# Design review: a nanobody against a SUI1 domain-containing protein

The target is a SUI1 domain-containing protein from Hymenolepididae.

Target sequence: MKRDQNFRFYDPYADEEIEQPEDGLVHIRVHKQAIHKFVTTVSGVPEKYHLRTILKCCMREFGCKGGIKQNNEFNEVMLLQGDRRTGVYEFLTENNLVSPECIRVHGN

Starting nanobody, numbered sequentially along the chain: QVQLQESGGGLVQAGGSLRLSCAASGSTGSINMAGWYRQAPGKQREFVAISIRDVADYAGSVKGRFTISRDNAKNTVYLQMNSLEPEDTAVYYCNVQIGSSEYWGQGTQVTVSA

Modelled complex:
């Protein structure tokens, strides 16, 4: 029996403040938690979008867990279980939420 | 160019229902994001409901009573409001994104009497 169905996630930024560059871009990154365990982070999503709803769309479409972490004092960061870089990029661009030139998909 | 026409507001007794409509005209694209907001006298505009694709989310105060929906063929967004309470009294605004542009309706008054 599950005792806690709330989102619980490794936070790759727990020990540091994450500076959000003032470049107006959405940054999509992946972090390795363990062998075969990854977390995707998405930062810089414009405030005009309801980030919680975008999170729900992504979790449903990718079949994964996710959450929102309050960054520093500036922005929320969306987290998704697994390597969802391509999926997030396609979701944001195919739904005209963010232009491709405004997205940076990072490797390691 | 794009214009939003809201309708369906009015006066209703507590426990009643209303269905708001927001029709977009002059658009050559589909609605990417749709939402409803409300503003009571002397208060800030507050979030009510949002829909992206086929996923919806709601303010806690209306969850389970309100349902956002849309008819993409008609470029129309709806808000079904059930079990209305006097605290739901406000001007309701629809908000849509078509392409990269955001649009707001003029607002429609909803008044719920005890």
């Amino acid at each position: 029996m599950k005792r806690d169905q709330n989102f619980r996630f490794y936070d790759p930024y727990a020990d540091e403040e994450i500076e959000q560059p003032e470049d107006g871009l959405v940054h999509i990154r992946v972090h390795k938690q363990a062998i075969h365990k990854f977390v995707t982070t998405v930062s810089g999503v414009p405030e005009k979008y309801h980030l919680r709803t975008i999170l729900k769309c992504c979790m449903r479409e990718f079949g994964c867990k996710g959450g929102i972490k309050q960054n520093n004092e500036f922005n929320e960061v969306m987290l998704l279980q697994g390597d969802r870089r391509t999926g997030v990029y396609e979701f944001l661009t195919e739904n005209n939420l963010v232009s491709p030139e405004c997205i940076r998909v990072h490797g390691n | 160019q794009v214009q939003l026409q809201e309708s369906g507001g009015g006066l209703v007794q507590a426990g009643g229902s209303l269905r708001l409509s927001c029709a977009a005209s002059g658009s050559t694209g589909s609605i990417n994001m749709a939402g409803w907001y409300r503003q009571a006298p002397g208060k800030q505009r507050e979030f009510v409901a949002i829909s992206i694709r086929d996923v919806a989310d709601y303010a806690g105060s209306v969850k389970g009573r309100f349902t956002i929906s849309r008819d993409n063929a008609k470029n129309t967004v709806y808000l079904q409001m059930n079990s209305l309470e006097p605290e739901d009294t406000a001007v309701y605004y629809c908000n849509v994104q078509i392409g990269s542009s955001e649009y707001w309706g003029q607002g429609t008054q909803v008044t719920v009497s005890a």

Every structure and outcome here is a computational prediction, not a laboratory measurement.

## CDR2 and the target's helical face

Relative to the starting design, I52W is predicted to make the nanobody a far poorer binder. Binder I52, in CDR2, rests against T53 and C57 on a target helix, and with tryptophan there the complex cannot be modelled with confidence. The likely reading is that this snug site has no room for an indole ring. The starting design remains the current lead.

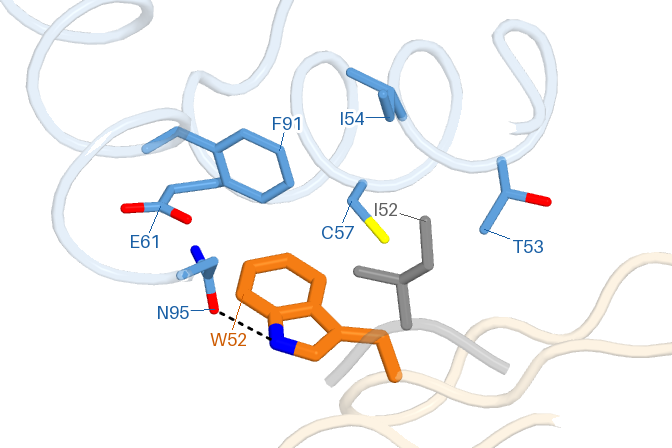
I52W near target T53, I54, C57 and F91, with the old side chain in gray, the new one in orange and target residues in blue. In every panel, a dashed line is a polar contact in that particular model; the description keeps to bonds found in a majority of the models.

Adding V55F to the binder should make binding weaker. This CDR2 valine lies against target K56 and C57, while the phenylalanine variant has no reliable placement on the target. A large ring is probably harder to fit against the helix than a short, branched side chain. V55 stays.

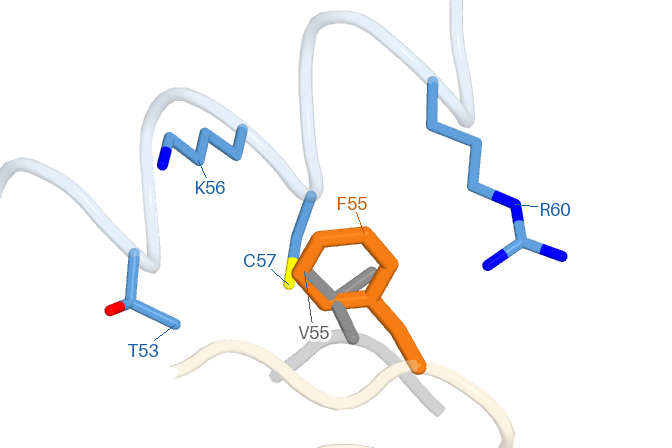
V55F beside target T53, K56, C57 and R60.

With N32Y in CDR1 and R53Y and D57H in CDR2, predicted affinity for the target falls sharply. In the current lead, binder N32 grazes target N95 and N96, binder R53 forms a salt bridge with target E61 while leaning on F91 and N95, and binder D57 pairs with target K56. The variant gives no dependable complex. Removing the charges behind those salt bridges is a plausible cause, but no single mutation can be blamed, and none is kept.

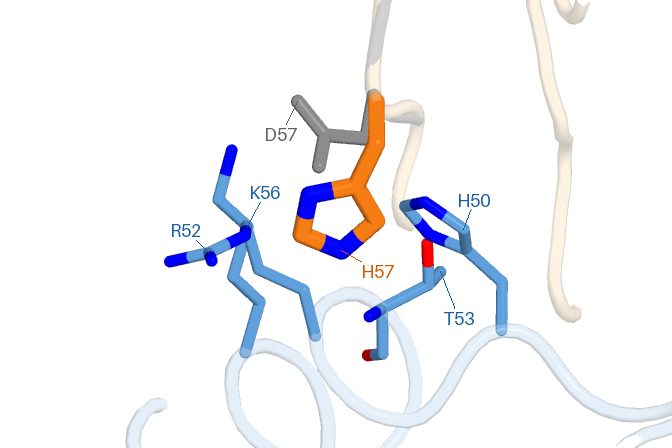
D57H, with the variant laid onto the earlier design's pose, near target H50, R52, T53 and K56.

Under the I50N variant, interaction with the target is expected to be favoured. The CDR2 isoleucine sits against target H50 and T53; asparagine keeps the H50 contact and forms a hydrogen bond with T53. Nearby, binder I52 now reaches target I54, binder A56 makes a backbone hydrogen bond to target K56, and binder D57 gains a hydrogen bond to target H50, although binder R53 stops packing against target N95. A small amide seems to suit the threonine's polar surface and may let the loop settle closer. This variant becomes the current lead.

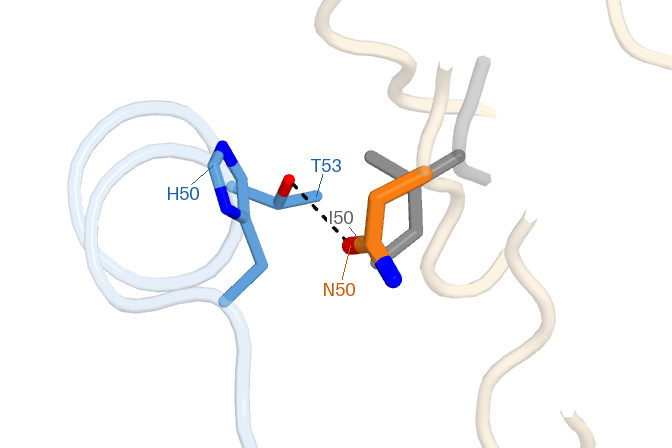
I50N beside target H50 and T53.

Relative to the current lead, N50I, R53G and V55I together make the nanobody a much poorer binder in the prediction. No trustworthy pose emerges. The reversion removes the amide that bonds to target T53. Glycine deletes a side chain that, in this lead, touches target F91 and hydrogen-bonds to N95, albeit close to the like charge of target R60. Isoleucine at binder position 55 adds bulk against target K56 and C57. Any of these could contribute, and all are dropped.

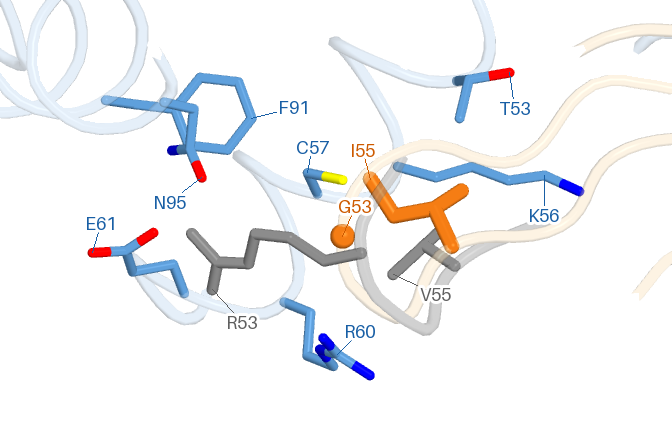
V55I and R53G, with the variant laid onto the earlier design's pose, near target K56, C57, R60, E61, F91 and N95.

## CDR2, CDR3 and the target's basic residues

Adding D54E in CDR2 along with Q97L and S100E in CDR3 should make binding tighter. Binder S100 only brushes target K48, whereas E100 makes a backbone hydrogen bond to it, lies along the target's L97, V98 and S99, and hydrogen-bonds to the side chain and backbone of S99. At binder position 97, leucine gives up glutamine's hydrogen bonds to target Y49 and the N96 backbone, and rests against K48 and Y49. Binder E54 loses the salt bridge that aspartate makes with target R60 and scarcely reaches it.

The wider CDR3 contact with the target's loops plausibly outweighs the lost polar bonds, though the credit cannot be divided. All three mutations pass into the current lead.

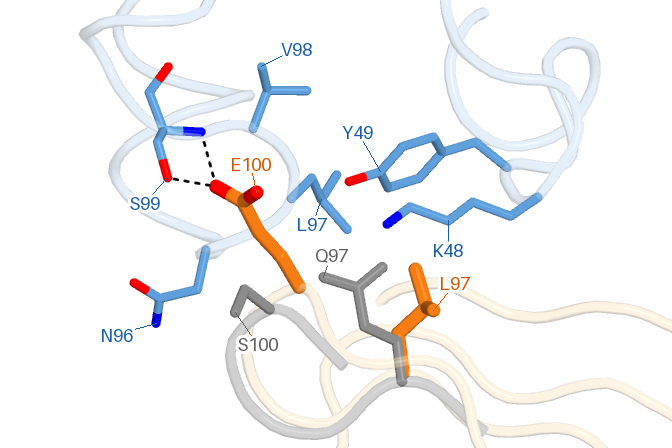
S100E and Q97L with the target's K48, Y49, N96, L97, V98 and S99.

With N50D, D57E and L97A, the binder's computed affinity drops steeply. Binder D50 still hydrogen-bonds to target T53 but leaves H50. Binder E57 keeps the salt bridges to target R52 and K56 while shifting its packing from H50 to T53. Alanine at binder position 97 loses the leucine's contact with target K48 and Y49, and binder E100 slips off target V98. Thinner coverage of the target's K48 to H50 loop may explain the loss. The current lead is unchanged.

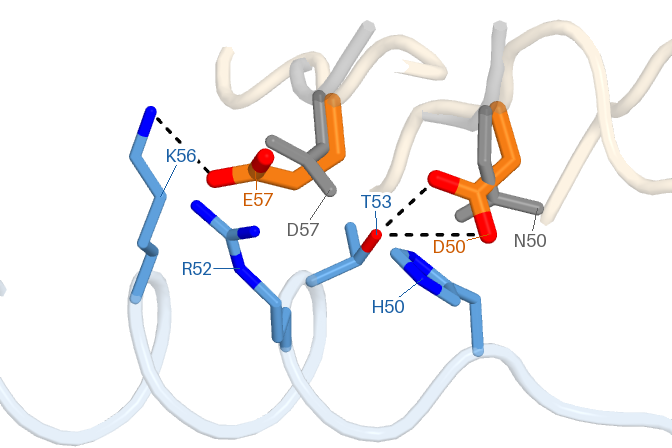
D57E and N50D near target H50, R52, T53 and K56.

Under the D57E variant alone, the modelled interaction is essentially unaffected. Binder D57 touches target H50, R52 and K56 and forms salt bridges with the latter two. Glutamate touches R52, T53 and K56 and retains the bridge to K56. Either acid appears to serve this basic patch, which suggests that the previous loss involves N50D, L97A or the combination. D57 is retained.

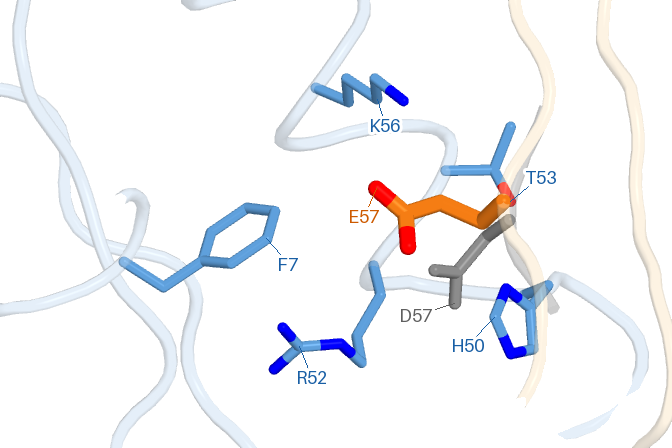
D57E among target F7, H50, R52, T53 and K56.

## CDR1 and its CDR2 neighbours

Compared with the current lead, M33L, N50F and I52L are predicted to give a far poorer binder. In CDR1, leucine touches target Y49 just as methionine does. Binder F50 spreads over target Y49, H50 and T53 but cannot form the hydrogen bond to T53, and binder L52 trades target T53 for F91 while keeping I54 and C57.

Elsewhere, binder A56 and E100 lose their backbone hydrogen bonds to target K56 and K48, binder L97 leaves target Y49, and the binder's framework K63 approaches the like charge of target K56. New packing of binder R53 on target N95 and binder E100 on target N96 does not compensate. The mutations may together shift how the loops sit, and none is carried forward.

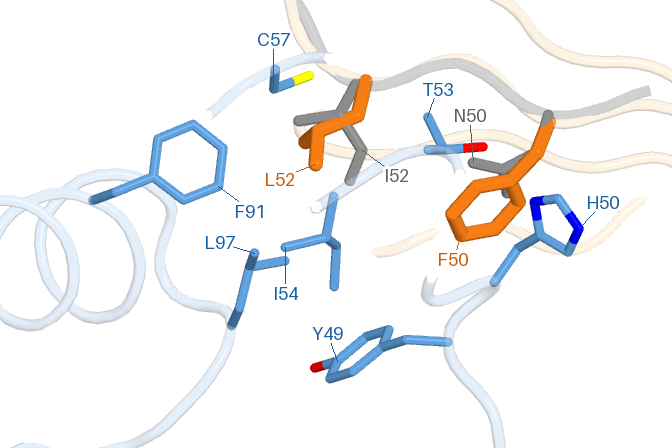
I52L and N50F with target Y49, H50, T53, I54, C57 and F91.

Adding N32R is expected to weaken binding. Binder N32 sits against target N96 and hydrogen-bonds to its backbone, whereas arginine only skims N95 and N96. Binder E100 also loses contact with target V98. The short amide probably matches the distance to that backbone better than a long, charged side chain does, and N32 stays.

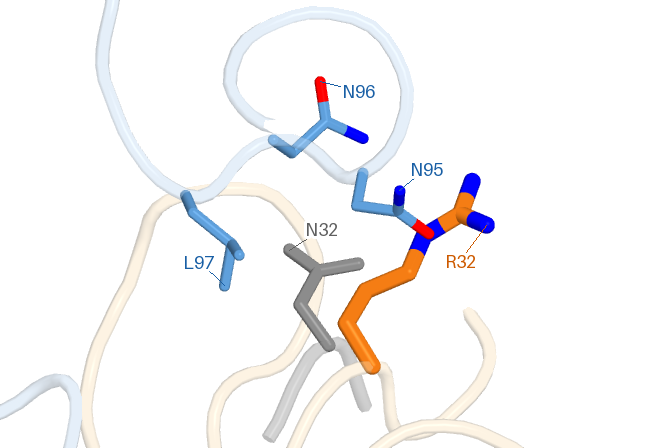
N32R beside the target's N95, N96 and L97.

## CDR3 and the target's loops

With S101R, predicted affinity stays about where it was. Neither serine nor arginine at this CDR3 position makes a lasting contact with the target, so the extra size and charge presumably face solvent. The mutation is not adopted.

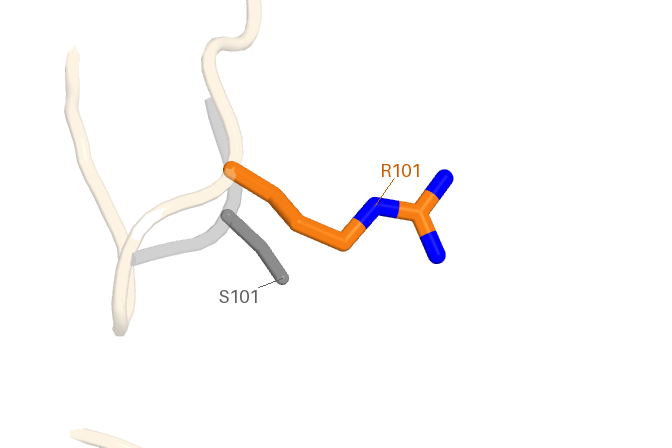
S101R, with no target residue close enough to be drawn.

Under the E102S variant, interaction with the target should be largely unaffected. Binder E102 is only marginally in touch with target K48. Serine packs against that lysine, and binder R53 gains contact with target N95, but these additions bring no clear benefit. The glutamate has no salt bridge to lose, which may be why it is replaceable. The current lead keeps E102.

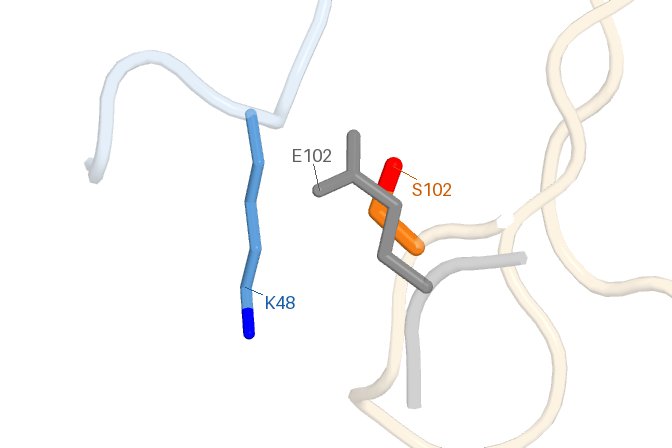
E102S beside target K48.

Relative to the current lead, G99K yields a roughly equivalent binder by prediction. Glycine and lysine alike make only glancing contact with target N96. This CDR3 position seems to have room for a long side chain without offering it a partner, and G99 remains.

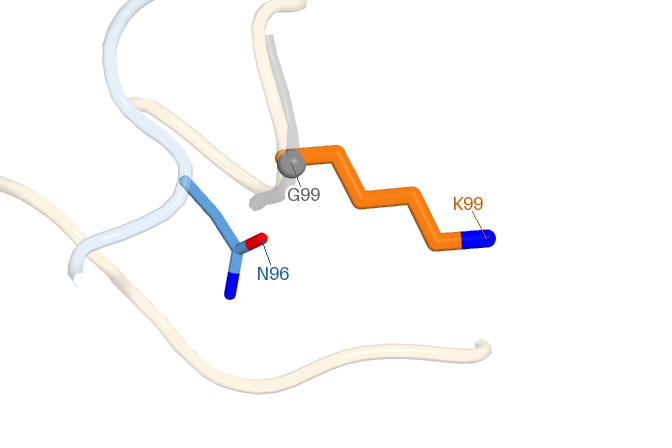
G99K beside target N96.

Adding E100K should make binding little different. Binder E100 has hydrogen bonds to target K48 and S99 and runs along the target's L97 to S99, while lysine keeps only the packing against S99. The contacts do not explain why so much can be lost at so little cost. The result cautions against crediting the glutamate alone for the earlier gain from D54E, Q97L and S100E. E100 stays in the current lead.

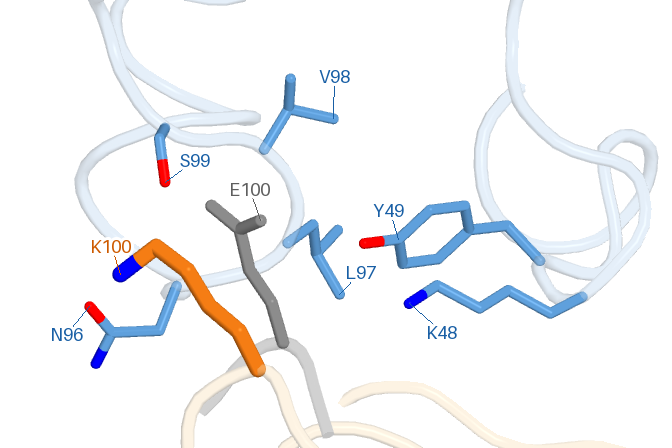
E100K with the target's K48, Y49, N96, L97, V98 and S99.

## The charged residues of CDR2

With D57R, the modelled affinity for the target falls a long way. Binder D57 forms salt bridges with target R52 and K56, and the arginine variant cannot be placed with confidence. A positive charge facing these basic residues would probably replace attraction with repulsion. That reading fits the tolerance of glutamate here and is consistent with the poor showing of the variant containing D57H. The aspartate is kept.

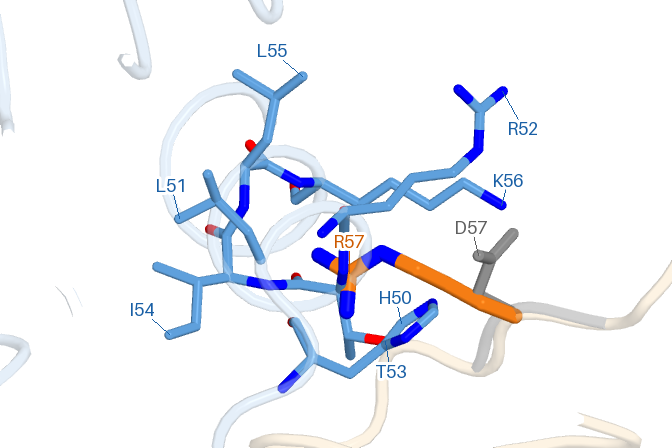
D57R, with the variant laid onto the earlier design's pose, near target H50, R52, T53 and K56.

Under the R53P variant, interaction with the target is predicted to be strongly disfavoured. Binder R53 forms a salt bridge with target E61, while proline makes no persistent contact. The surroundings rearrange as well: binder I52 moves from target I54 to F91, binder M33 picks up I54, and binder E54 gains a backbone hydrogen bond to target R60. Both the missing charge pair and proline's constraint on the loop may matter. The mutation is rejected.

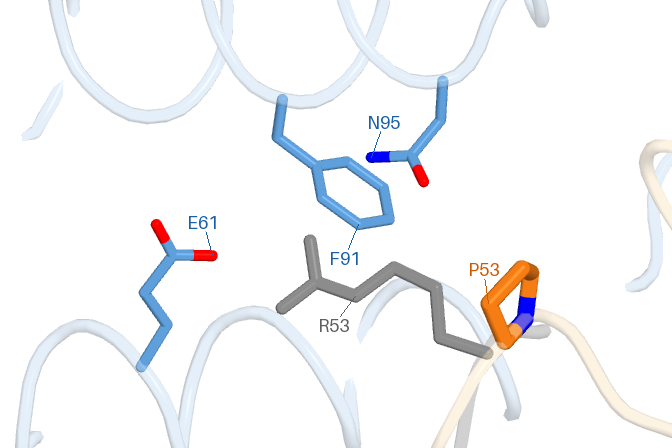
R53P near target E61, F91 and N95.

## The interface as a whole

The best design carries I50N, D54E, Q97L and S100E. It is predicted to bind far better than the starting nanobody, with moderate confidence in the modelled interface.

Final sequence: QVQLQESGGGLVQAGGSLRLSCAASGSTGSINMAGWYRQAPGKQREFVANSIREVADYAGSVKGRFTISRDNAKNTVYLQMNSLEPEDTAVYYCNVLIGESEYWGQGTQVTVSA

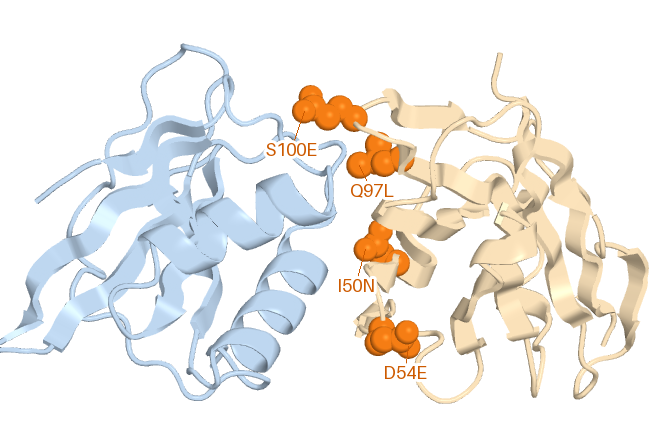
The whole final complex, with the target in pale blue, the binder in pale orange and the side chains that differ from the start as orange spheres.

The predictions favour a CDR2 that matches the charges along the target helix. Binder position 57 calls for an acid, either aspartate or glutamate, facing target R52 and K56. Arginine is preferred at binder position 53, opposite target E61: every variant that replaces it fares far worse, although only proline is tested alone. Between these charges, compact side chains do best, with binder N50 hydrogen-bonding to target T53 and binder I52 and V55 fitting around target C57.

Around the helix, the favoured design covers the target's K48 to H50 loop with hydrophobic binder residues M33, framework F47 and L97, and reaches the target's N96 backbone with the short amide of binder N32. The separate contributions of binder E54 and L97 remain unresolved. Binder positions 99 to 102 each accept the single substitution tried on the final design, including E100 despite its extensive contacts.

The predictions argue against large aromatics at binder positions 52 and 55, arginine at 32 or 57, and proline at 53. Phenylalanine or aspartate at 50 and alanine at 97 also merit caution, though the evidence against them comes only from combined mutations.